Antibody Fv design against an HD domain-containing protein

The target was an HD domain-containing protein from Eubacteriales.

Target sequence: MDKLLDLTRDFDAAKAAFEAYLDEYDRADDKIHLKIVHTYGVVDASEDIARRMGLDEEDVQLAKVIGLLHDIGRFEQIRRFDSFEPGTM

Starting Fv, numbered sequentially along each chain: VH: QVQLVQSGAEVKKPGASVKVSCKVSGYTDKHYVTHWVRQAPGKGLEWMGGFLPPLRLTIYAQKFQGRVTMTEDTSTDTAYMELSSLRSEDTAVYYCATTDLVNEDEGPLDPWGRGTLVTVSS VL: QSALTQPPSASGSPGQSVTISCTGTSSDIGGYGSVSWYQQHPGKAPKLMIYEVSKRASGVPDRFSGSKSGNTASLTVSGLQAEDEADYYCSSFLGGFLFPVFGTGTKVTVL

Here is the predicted structure of the unmutated complex.
């Protein structure tokens, strides 16, 4: 039995898990690289919006984690299908 | 075909815990989210939480923080949801459902397990 | 977490059309959140009908259609049939597929 961790209000820990997951992918691939850059761009935008809205730190962390994970399935999709669009296989 | 097979109905007393299982078959790897959703009699659907096997992360709905624990047995592809400190208002059908992370953009919950009735009464 | 708002009931005669509204916020339906619709017959699990606002799930007849405008999504059932009598739930997401939120449910009655 493996314990599952709730990291939704701990962005640094969620990022560490995300980066470990990405180690399974070719970061030099153009589409993988672009998706990584996009993902961190969304994290930064989500943080900025959350702080401008006056959300407390727990909700700012949550906004960042949502941004971090919003496209998590795209990395495997790119590896299987060489596409940003969902595959049919 | 993806199939979700849930454990059988449970009857519990207030203050006890219940552990519901959901065996997931038909995926080639772990790129899916497993969700737990409950429905009290005559009421709507209520998301309890879910987990992302690739990152070994769980996300609990705030209402259930501290009472719910989700685990997985990777040798049998079986997800578990345990709800503690049961009350009469926890009487519900508990569903598991999955979202395919790779083949669906903004994927829905599909398929669903058949549900597990948990009755909490004194 | 606030539920998405649906009318508690809707009805129509066989062959007519019924439209169910599902109202959320700019954080879900009005934003990047996708919209799905589920049909639930008594004693059964929910069944996916519509996903990504307007795409029909496999095997769902084309008389089921979905749309959204602003913070409100709609499911239309045309050519209403007896088997369409069921509860219907919408859902959307915060953060793509990580935080589903469900509507309050609509009981559709076929007169």
């Amino acid at each position: 039995m493996d314990k599952l961790l709730d990291l939704t209000r701990d962005f640094d820990a969620a990022k560490a898990a995300f980066e470990a997951y990405l180690d399974e992918y070719d970061r030099a691939d153009d589409k993988i690289h672009l998706k990584i850059v996009h993902t961190y761009g969304v994290v930064d935008a989500s943080e900025d919006i959350a702080r401008r809205m006056g959300l407390d730190e727990e909700d700012v962390q949550l906004a960042k984690v949502i941004g971090l994970l919003h496209d998590i399935g795209r990395f495997e999709q790119i590896r299987r299908f060489d596409s940003f669009e969902p595959g049919t296989m | 075909q993806v199939q979700l097979v849930q454990s059988g109905a449970e009857v519990k007393k207030p203050g006890a815990s219940v552990k519901v299982s959901c065996k997931v078959s038909g995926y080639t790897d772990k790129h899916y989210v497993t969700h737990w959703v409950r429905q009290a009699p005559g009421k709507g659907l209520e998301w309890m939480g879910g987990f992302l096997p690739p990152l070994r992360l769980t996300i609990y709905a705030q209402k259930f923080q501290g009472r719910v624990t989700m685990t997985e047995d990777t040798s049998t592809d079986t997800a578990y949801m345990e709800l503690s400190s049961l009350r009469s208002e926890d009487t519900a059908v508990y569903y598991c459902a999955t979202t395919d992370l790779v083949n669906e953009d903004e994927g829905p919950l599909d398929p669903w397990g058949r549900g597990t009735l948990v009755t909490v009464s004194s | 977490q606030s539920a998405l708002t649906q009318p508690p009931s809707a009805s129509g005669s066989p062959g007519q059309s019924v439209t169910i509204s599902c109202t959320g916020t700019s954080s879900d339906i009005g934003g990047y959140g996708s919209v799905s619709w589920y049909q639930q017959h008594p004693g059964k699990a929910p069944k996916l009908m519509i996903y990504e606002v307007s795409k029909r799930a496999s095997g769902v007849p084309d008389r089921f259609s979905g749309s959204k405008s602003g913070n409100t999504a709609s499911l239309t059932v045309s050519g209403l049939q007896a088997e369409d009598e069921a509860d219907y739930y919408c859902s959307s997401f915060l953060g793509g597929f990580l935080f589903p939120v469900f509507g309050t449910g609509t009981k559709v009655t076929v007169l």

All structures and binding outcomes described here came from computational prediction, and none was measured.

Round 1 combined heavy-chain K30R, L57G and T58A, and predicted affinity rose sharply. In CDR-H2, L57 had packed against target L7, whereas glycine only brushed target L5 and L7. Heavy-chain A58 gave up the threonine's packing on target L4 and L5, but kept the backbone hydrogen bond with L5 and added another with L7. Nearby, heavy-chain Y60 gained a backbone hydrogen bond to target T8 and heavy-chain L55 reached target L7, although heavy-chain R56 lost its salt bridge to target D2. Heavy-chain position 30 made no lasting contact either way. Smaller side chains may have let the backbone lie closer along the target loop, though this round could not divide the credit. All three substitutions were carried forward.

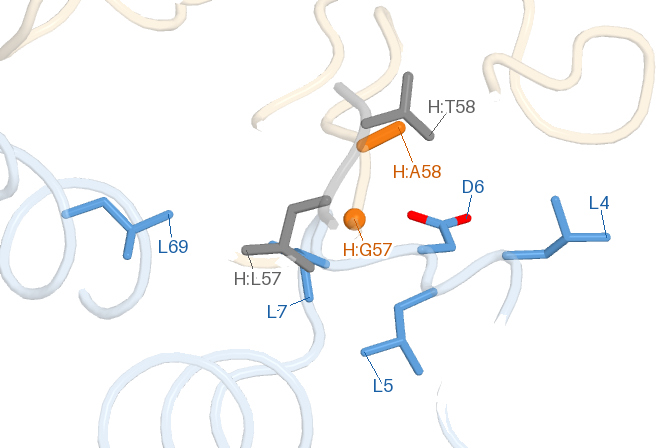
Heavy-chain T58A and L57G beside target L4, L5, D6 and L7, with old side chains in gray, new ones in orange and target residues in blue. Each close-up shows one of several predicted models, with close polar atoms joined by dashes; the text counts only contacts that most of the models share.

In round 2, heavy-chain V102W made computed binding go down relative to the best design so far. This CDR-H3 valine had rested on E76, Q77 and R80 of a target helix and formed a backbone hydrogen bond to Q77. Tryptophan retained E76 and R80 but lost its hold on Q77, suggesting that the large ring fitted the helix surface less well. Valine stayed.

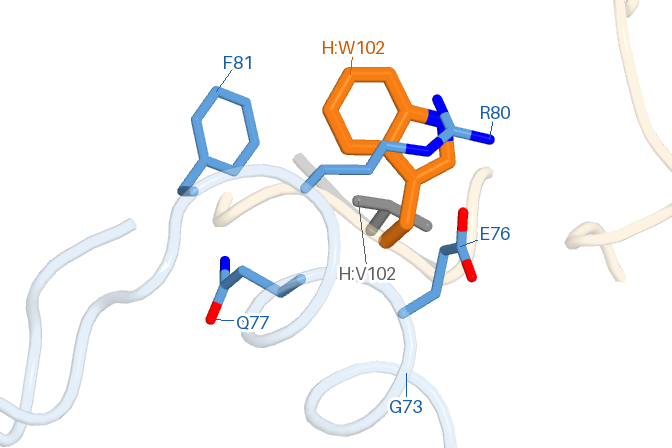
Heavy-chain V102W with target E76, Q77, R80 and F81.

Round 3 brought heavy-chain G57R together with light-chain L94F and F99S, and predicted affinity was much lower. The arginine packed against target L5 and L7, while heavy-chain L55 and T71 lost target L7 and L4, respectively. In CDR-L3, F94 reached target L62, but serine surrendered the packing of F99 on target L62 and I66. Crowding at the target loop and loss of hydrophobic cover were both plausible causes. The set was dropped.

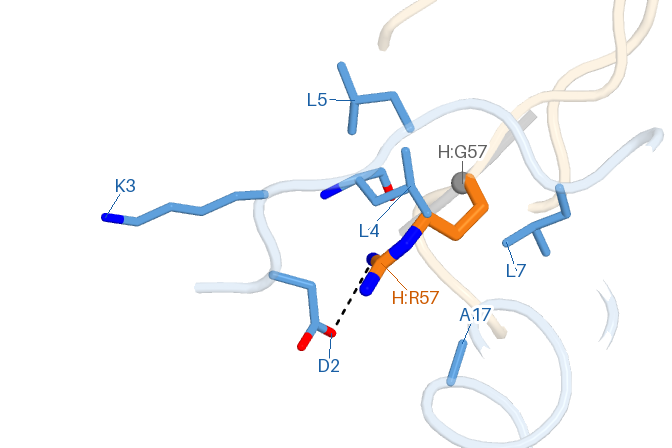
Heavy-chain G57R near target L4, L5, L7 and A17.

The round 4 set, heavy-chain R56Y and V102L with light-chain F97Q, was predicted to be harmful and was not kept. Heavy-chain position 56 remained at the margin of the interface. Heavy-chain L102 held on to target E76 and the hydrogen bond to Q77, but no longer packed on Q77 or R80. Light-chain F97 had lain against target H70 and I72, where glutamine found no stable partner. Either loss could have contributed.

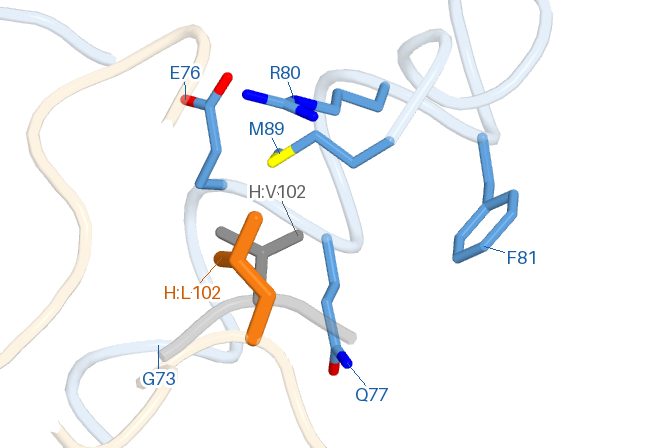
Heavy-chain V102L alongside target E76, Q77, R80 and F81.

Round 5 tested heavy-chain L52I alone, and predicted affinity was essentially unchanged. The CDR-H2 leucine had no persistent contact with the target, and isoleucine merely grazed target L69, consistent with a conservative exchange at the edge of the site. The best design so far kept leucine.

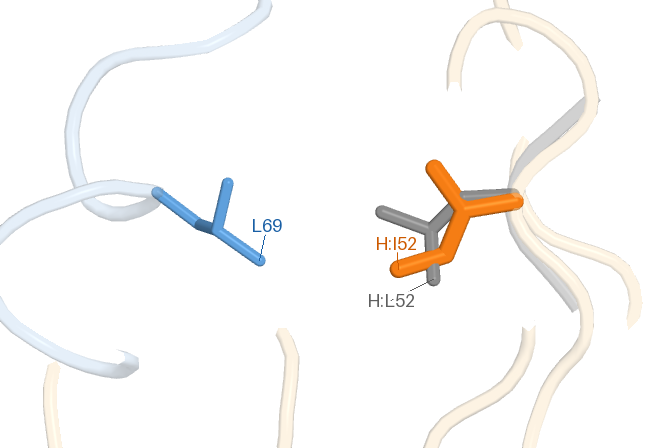
Heavy-chain L52I and target L69.

With heavy-chain G57A and V102F plus light-chain G95I in round 6, computed binding went down. Heavy-chain A57 packed on target L5 and L7, heavy-chain F102 preserved the valine's contacts and added a backbone hydrogen bond to target R74, and light-chain I95 only skimmed target I66. The apparent costs lay elsewhere: heavy-chain H31 lost its hydrogen bond to target Y25, heavy-chain L55 left target L7, and heavy-chain D105 came near the like charge of target D71. These may have outweighed the local gains, and the substitutions were discarded.

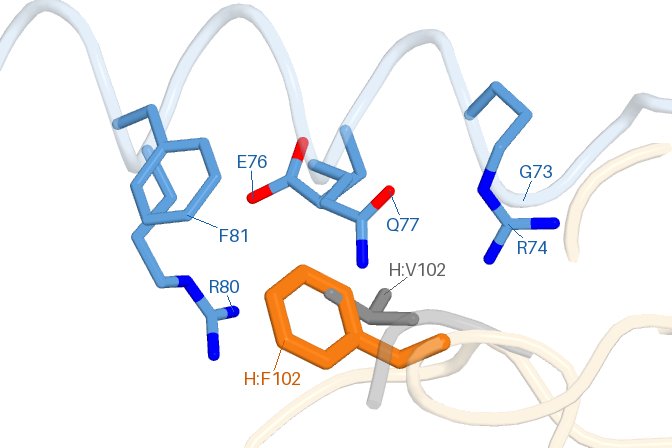
Heavy-chain V102F among target R74, E76, Q77 and R80.

Round 7 introduced heavy-chain H31Y, A58K and I59L, and predicted affinity fell. In CDR-H1, H31 had hydrogen-bonded to target Y21 and Y25. Tyrosine still packed on target Y21 and E76 but bonded to E24 instead, perhaps because it was too long for the histidine's partners. Heavy-chain K58 kept the backbone pairing and added packing on target L4 and D6, while heavy-chain position 59 shifted from target T8 to L7. The lost histidine bonds offered one explanation, though they were not tested separately. Nothing was retained.

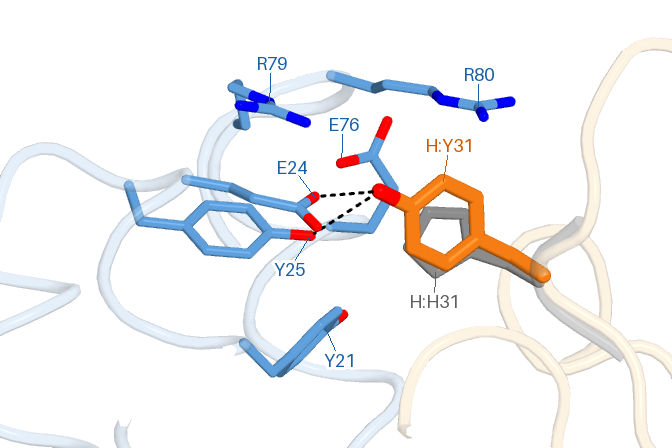
Heavy-chain H31Y with target Y21, E24, Y25 and E76.

In round 8, heavy-chain P54I and R56K came with light-chain F97P, and computed binding went up. Heavy-chain I54 packed on target Y21 as proline had, and heavy-chain K56 remained peripheral. Light-chain P97 only brushed target H70, giving up the phenylalanine's packing on H70 and I72. Heavy-chain D29 no longer sat near the like charge of target E76, but that had also happened in rounds 4 and 7, so the contacts did not clearly explain the gain. This became the best design so far.

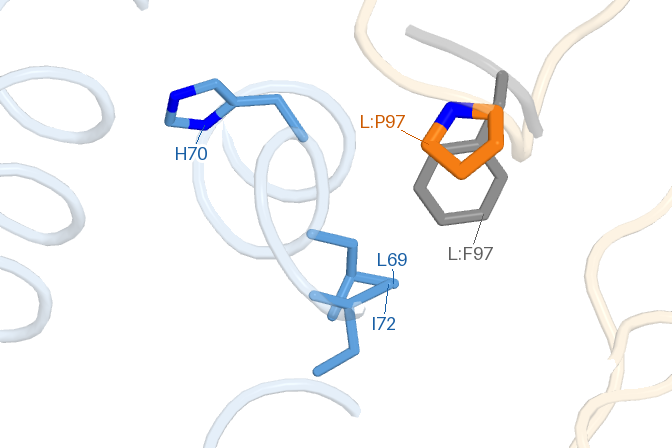
Light-chain F97P next to target L69, H70 and I72.

Heavy-chain L55F, the sole substitution of round 9, was predicted to be harmful. Leucine had occupied a hydrophobic patch formed by target L7, A17, Y21 and L69. Phenylalanine touched all of these as well as F18 and I72, but contacts shifted elsewhere, with heavy-chain Q62 losing its hydrogen bond and packing to target R9. The ring may have reached more of the patch at the expense of how the whole Fv was seated. Leucine was kept.

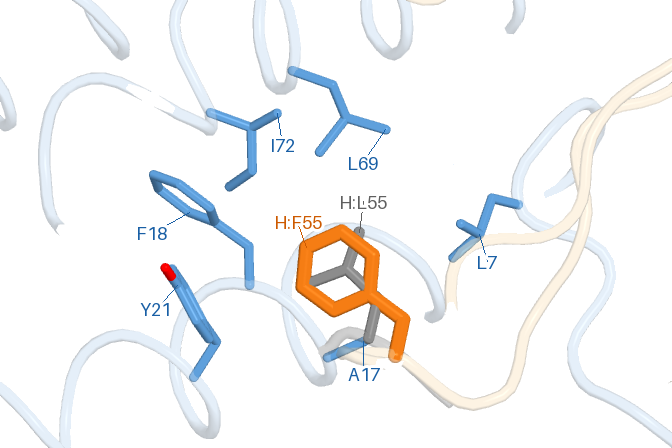
Heavy-chain L55F among target L7, A17, F18, Y21, L69 and I72.

Round 10 repeated heavy-chain L52I, and this time predicted affinity was higher. Where leucine had made no lasting contact, isoleucine lightly touched target L7, and heavy-chain V102 lost some packing on target F81. Such small shifts did not account for the result. Since the same substitution had been neutral in round 5, its effect may have depended on the round 8 changes, two of which lay in the same loop. It joined the best design so far.

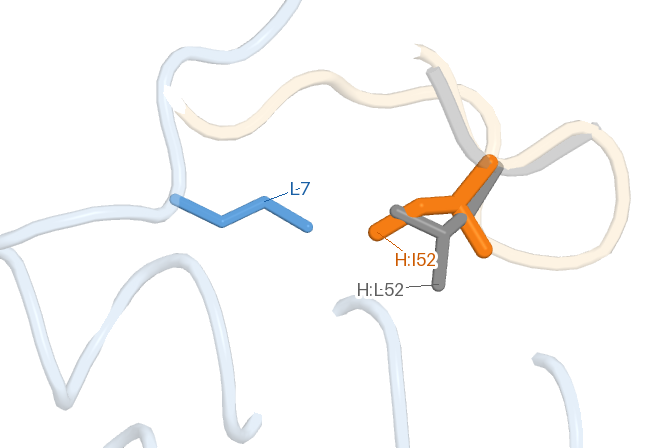
Heavy-chain L52I and target L7.

Round 11 paired heavy-chain L55V and V102I with light-chain F99H, and predicted affinity fell. The shorter heavy-chain V55 reached only target A17, leaving L7, Y21 and L69. Heavy-chain I102 traded packing on target Q77 and R80 for F81, and light-chain H99 kept target I66 but lost L62. The salt bridge from heavy-chain D105 to target R74 and the hydrogen bond from heavy-chain H31 to target Y25 also disappeared. An underfilled hydrophobic patch was a likely contributor, and the set was left behind.

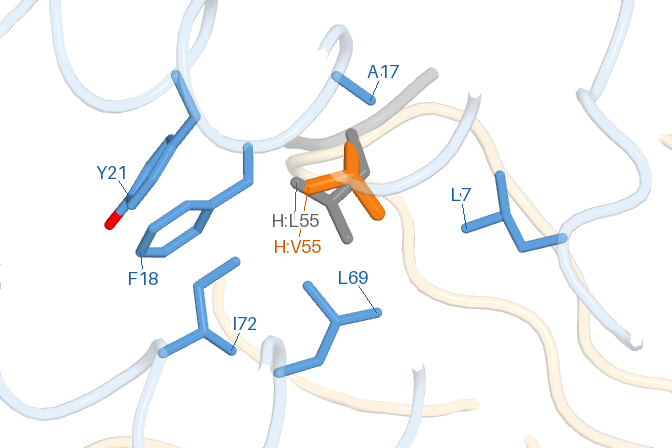
Heavy-chain L55V with target L7, A17, Y21 and L69.

After heavy-chain D29T, L55F and N103Y in round 12, computed binding went down steeply. Threonine could not replace the aspartate's salt bridge to target R80. Phenylalanine again extended to target I72, and light-chain L98 lost its own contact there. Heavy-chain N103 had grazed target R80 and F81, whereas tyrosine made no stable contact. The drop was larger than for L55F alone in round 9, possibly because of the missing salt bridge. None of the three was adopted.

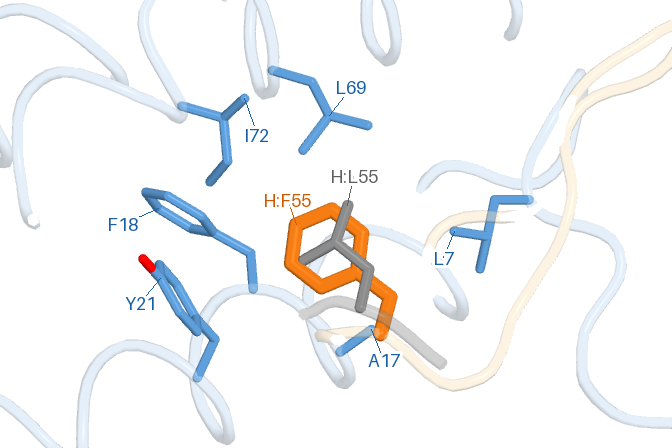
Heavy-chain L55F beside target L7, A17, Y21, L69 and I72.

Round 13 tried heavy-chain L55M, G57I and E104T, which together were predicted to be very harmful. Methionine gained target F18 and I72 but lost L7, while isoleucine packed on target L7 and L69. Threonine added a backbone hydrogen bond to target Q77. The added contacts did not themselves explain the loss, although bulk at heavy-chain position 57 may have disturbed the fit, as suspected in round 3. The best design so far stood.

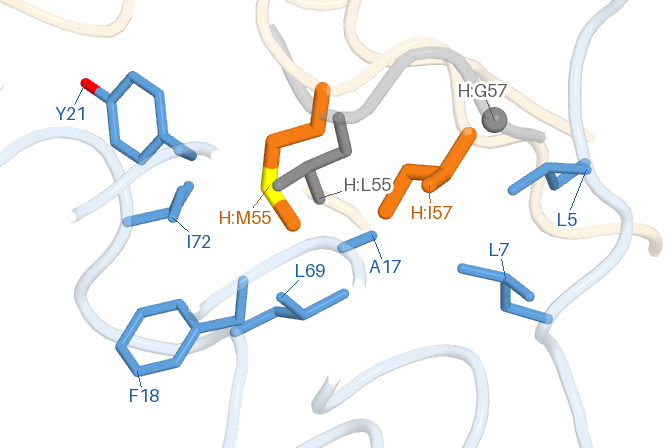
Heavy-chain L55M and G57I with target L7, F18, Y21, L69 and I72.

Round 14 changed CDR-L3 through light-chain G95L, L98I and F99Q, and predicted affinity was lower. Light-chain L95 gained packing on target I66 and H70. However, light-chain L98 had packed on target L69 and I72, and isoleucine only skimmed L69. Glutamine likewise made just a glancing contact with target L62 and I66, which phenylalanine had covered. The new leucine apparently did not make up for this looser hydrophobic packing, and the set was dropped.

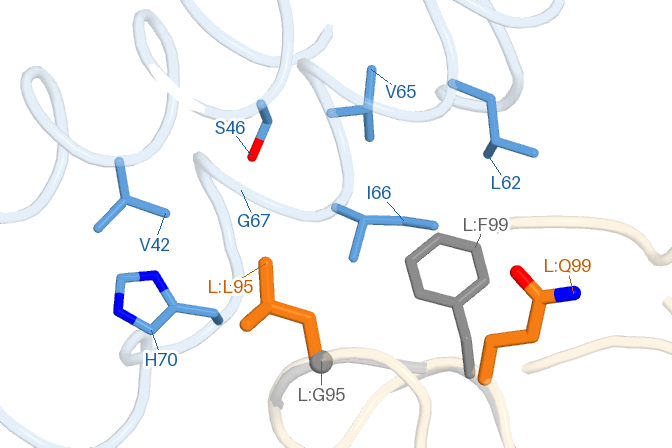
Light-chain G95L and F99Q near target L62, V65, I66 and H70.

In round 15, heavy-chain G57A alone was predicted to be harmless, with no clear gain. Glycine had lightly touched target L4, L5 and L7, and alanine packed on L5 and L7 without altering other contacts. There seemed to be room for a methyl group, which hinted that the other substitutions lay behind the decline in round 6. Glycine stayed.

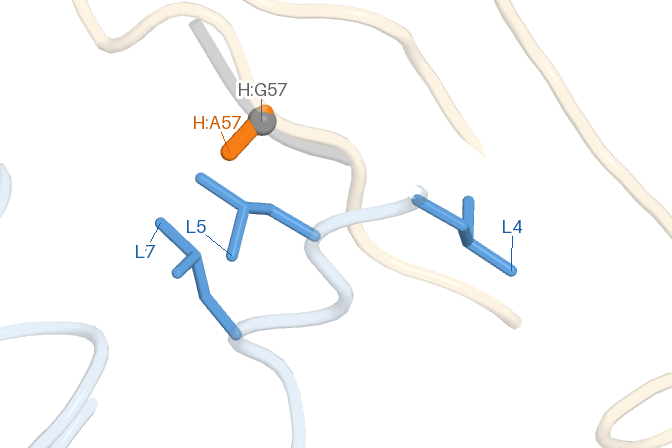
Heavy-chain G57A beside target L4, L5 and L7.

Round 16 combined heavy-chain I52N, L55F and V102A, and predicted affinity fell sharply. The Fv could not be placed reliably on the target, so no new contacts could be read. The set put a polar residue near target L7, enlarged the side chain in the hydrophobic patch and shortened the one that had rested on target E76, Q77 and R80. Any of these might have mattered, and all were discarded.

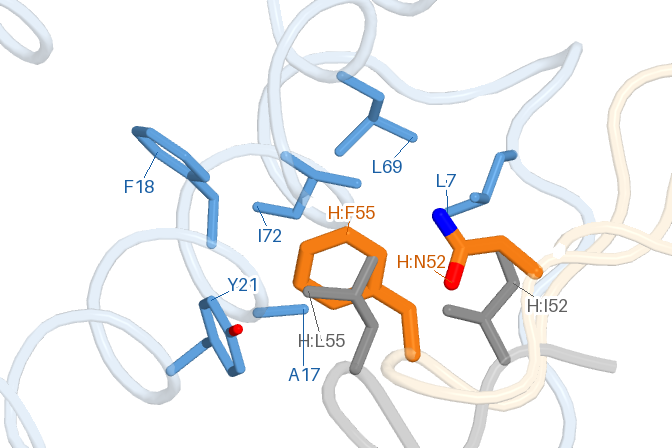
Heavy-chain L55F and I52N with target L7, A17, Y21 and L69.

Round 17 restored a starting residue through heavy-chain G57L, and computed binding went down by a wide margin. Unlike glycine, the leucine packed on target L7, while heavy-chain L55 moved from target L7 to I72 and heavy-chain Q65 lost its hydrogen bond to target R9. The salt bridge between heavy-chain R56 and target D2 returned but did not compensate. This isolated reversal suggested that removing the leucine had been an important part of round 1, probably by making room for target L7. Glycine was retained.

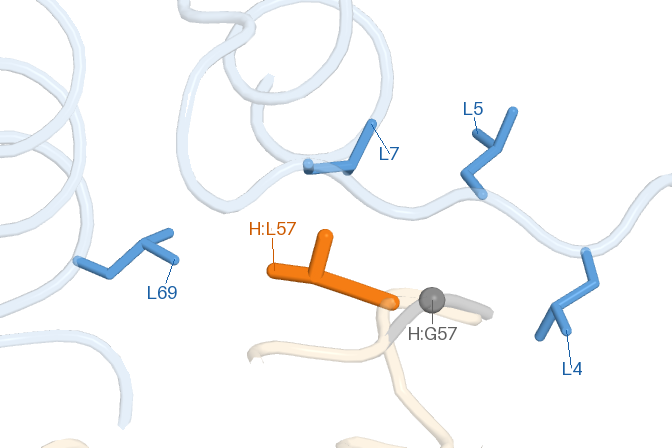
Heavy-chain G57L near target L4, L5, L7 and L69.

The best design overall came from round 10 and carried heavy-chain K30R, L52I, P54I, R56K, L57G and T58A with light-chain F97P. Its predicted affinity was much higher than that of the starting Fv, and its interface was modelled with confidence.

Final Fv: VH: QVQLVQSGAEVKKPGASVKVSCKVSGYTDRHYVTHWVRQAPGKGLEWMGGFIPILKGAIYAQKFQGRVTMTEDTSTDTAYMELSSLRSEDTAVYYCATTDLVNEDEGPLDPWGRGTLVTVSS VL: QSALTQPPSASGSPGQSVTISCTGTSSDIGGYGSVSWYQQHPGKAPKLMIYEVSKRASGVPDRFSGSKSGNTASLTVSGLQAEDEADYYCSSFLGGPLFPVFGTGTKVTVL

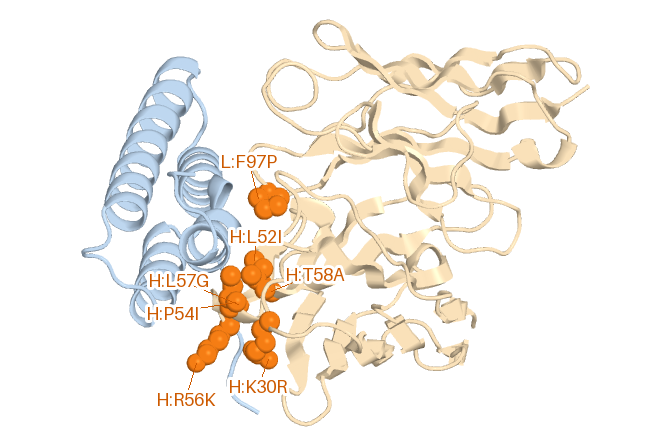
The final complex, with the target in pale blue, the binder in pale orange and side chains that differ from the start as orange spheres.

Taken together, the predictions favored a binder whose CDR-H2 backbone ran closely along the target loop, with heavy-chain A58 hydrogen-bonded to target L5 and L7 and heavy-chain Y60 to target T8. That arrangement went with glycine or alanine at heavy-chain position 57. Beside it, they favored leucine at heavy-chain position 55 for the patch of target L7, A17, Y21 and L69, and isoleucine at heavy-chain position 52 once the round 8 substitutions were present.

On the target helices, the favored residues were a compact valine at heavy-chain position 102 against target E76, Q77 and R80, and hydrophobic light-chain L98 and F99 over target L62, I66, L69 and I72. Polar support came from heavy-chain H31 bonding to target Y21 and Y25, and from heavy-chain D29 and D105 pairing with target R80 and R74, although neither these nor the light-chain positions were tested singly.

The clearest things to avoid in the predictions were heavy-chain G57L, L55F and V102W. Combined substitutions also argued, less directly, against other large residues at heavy-chain position 57, a shorter side chain at heavy-chain position 55 and polar replacements for light-chain F99. Extra contacts from bigger side chains repeatedly failed to raise predicted affinity, and often came with the loss of existing ones.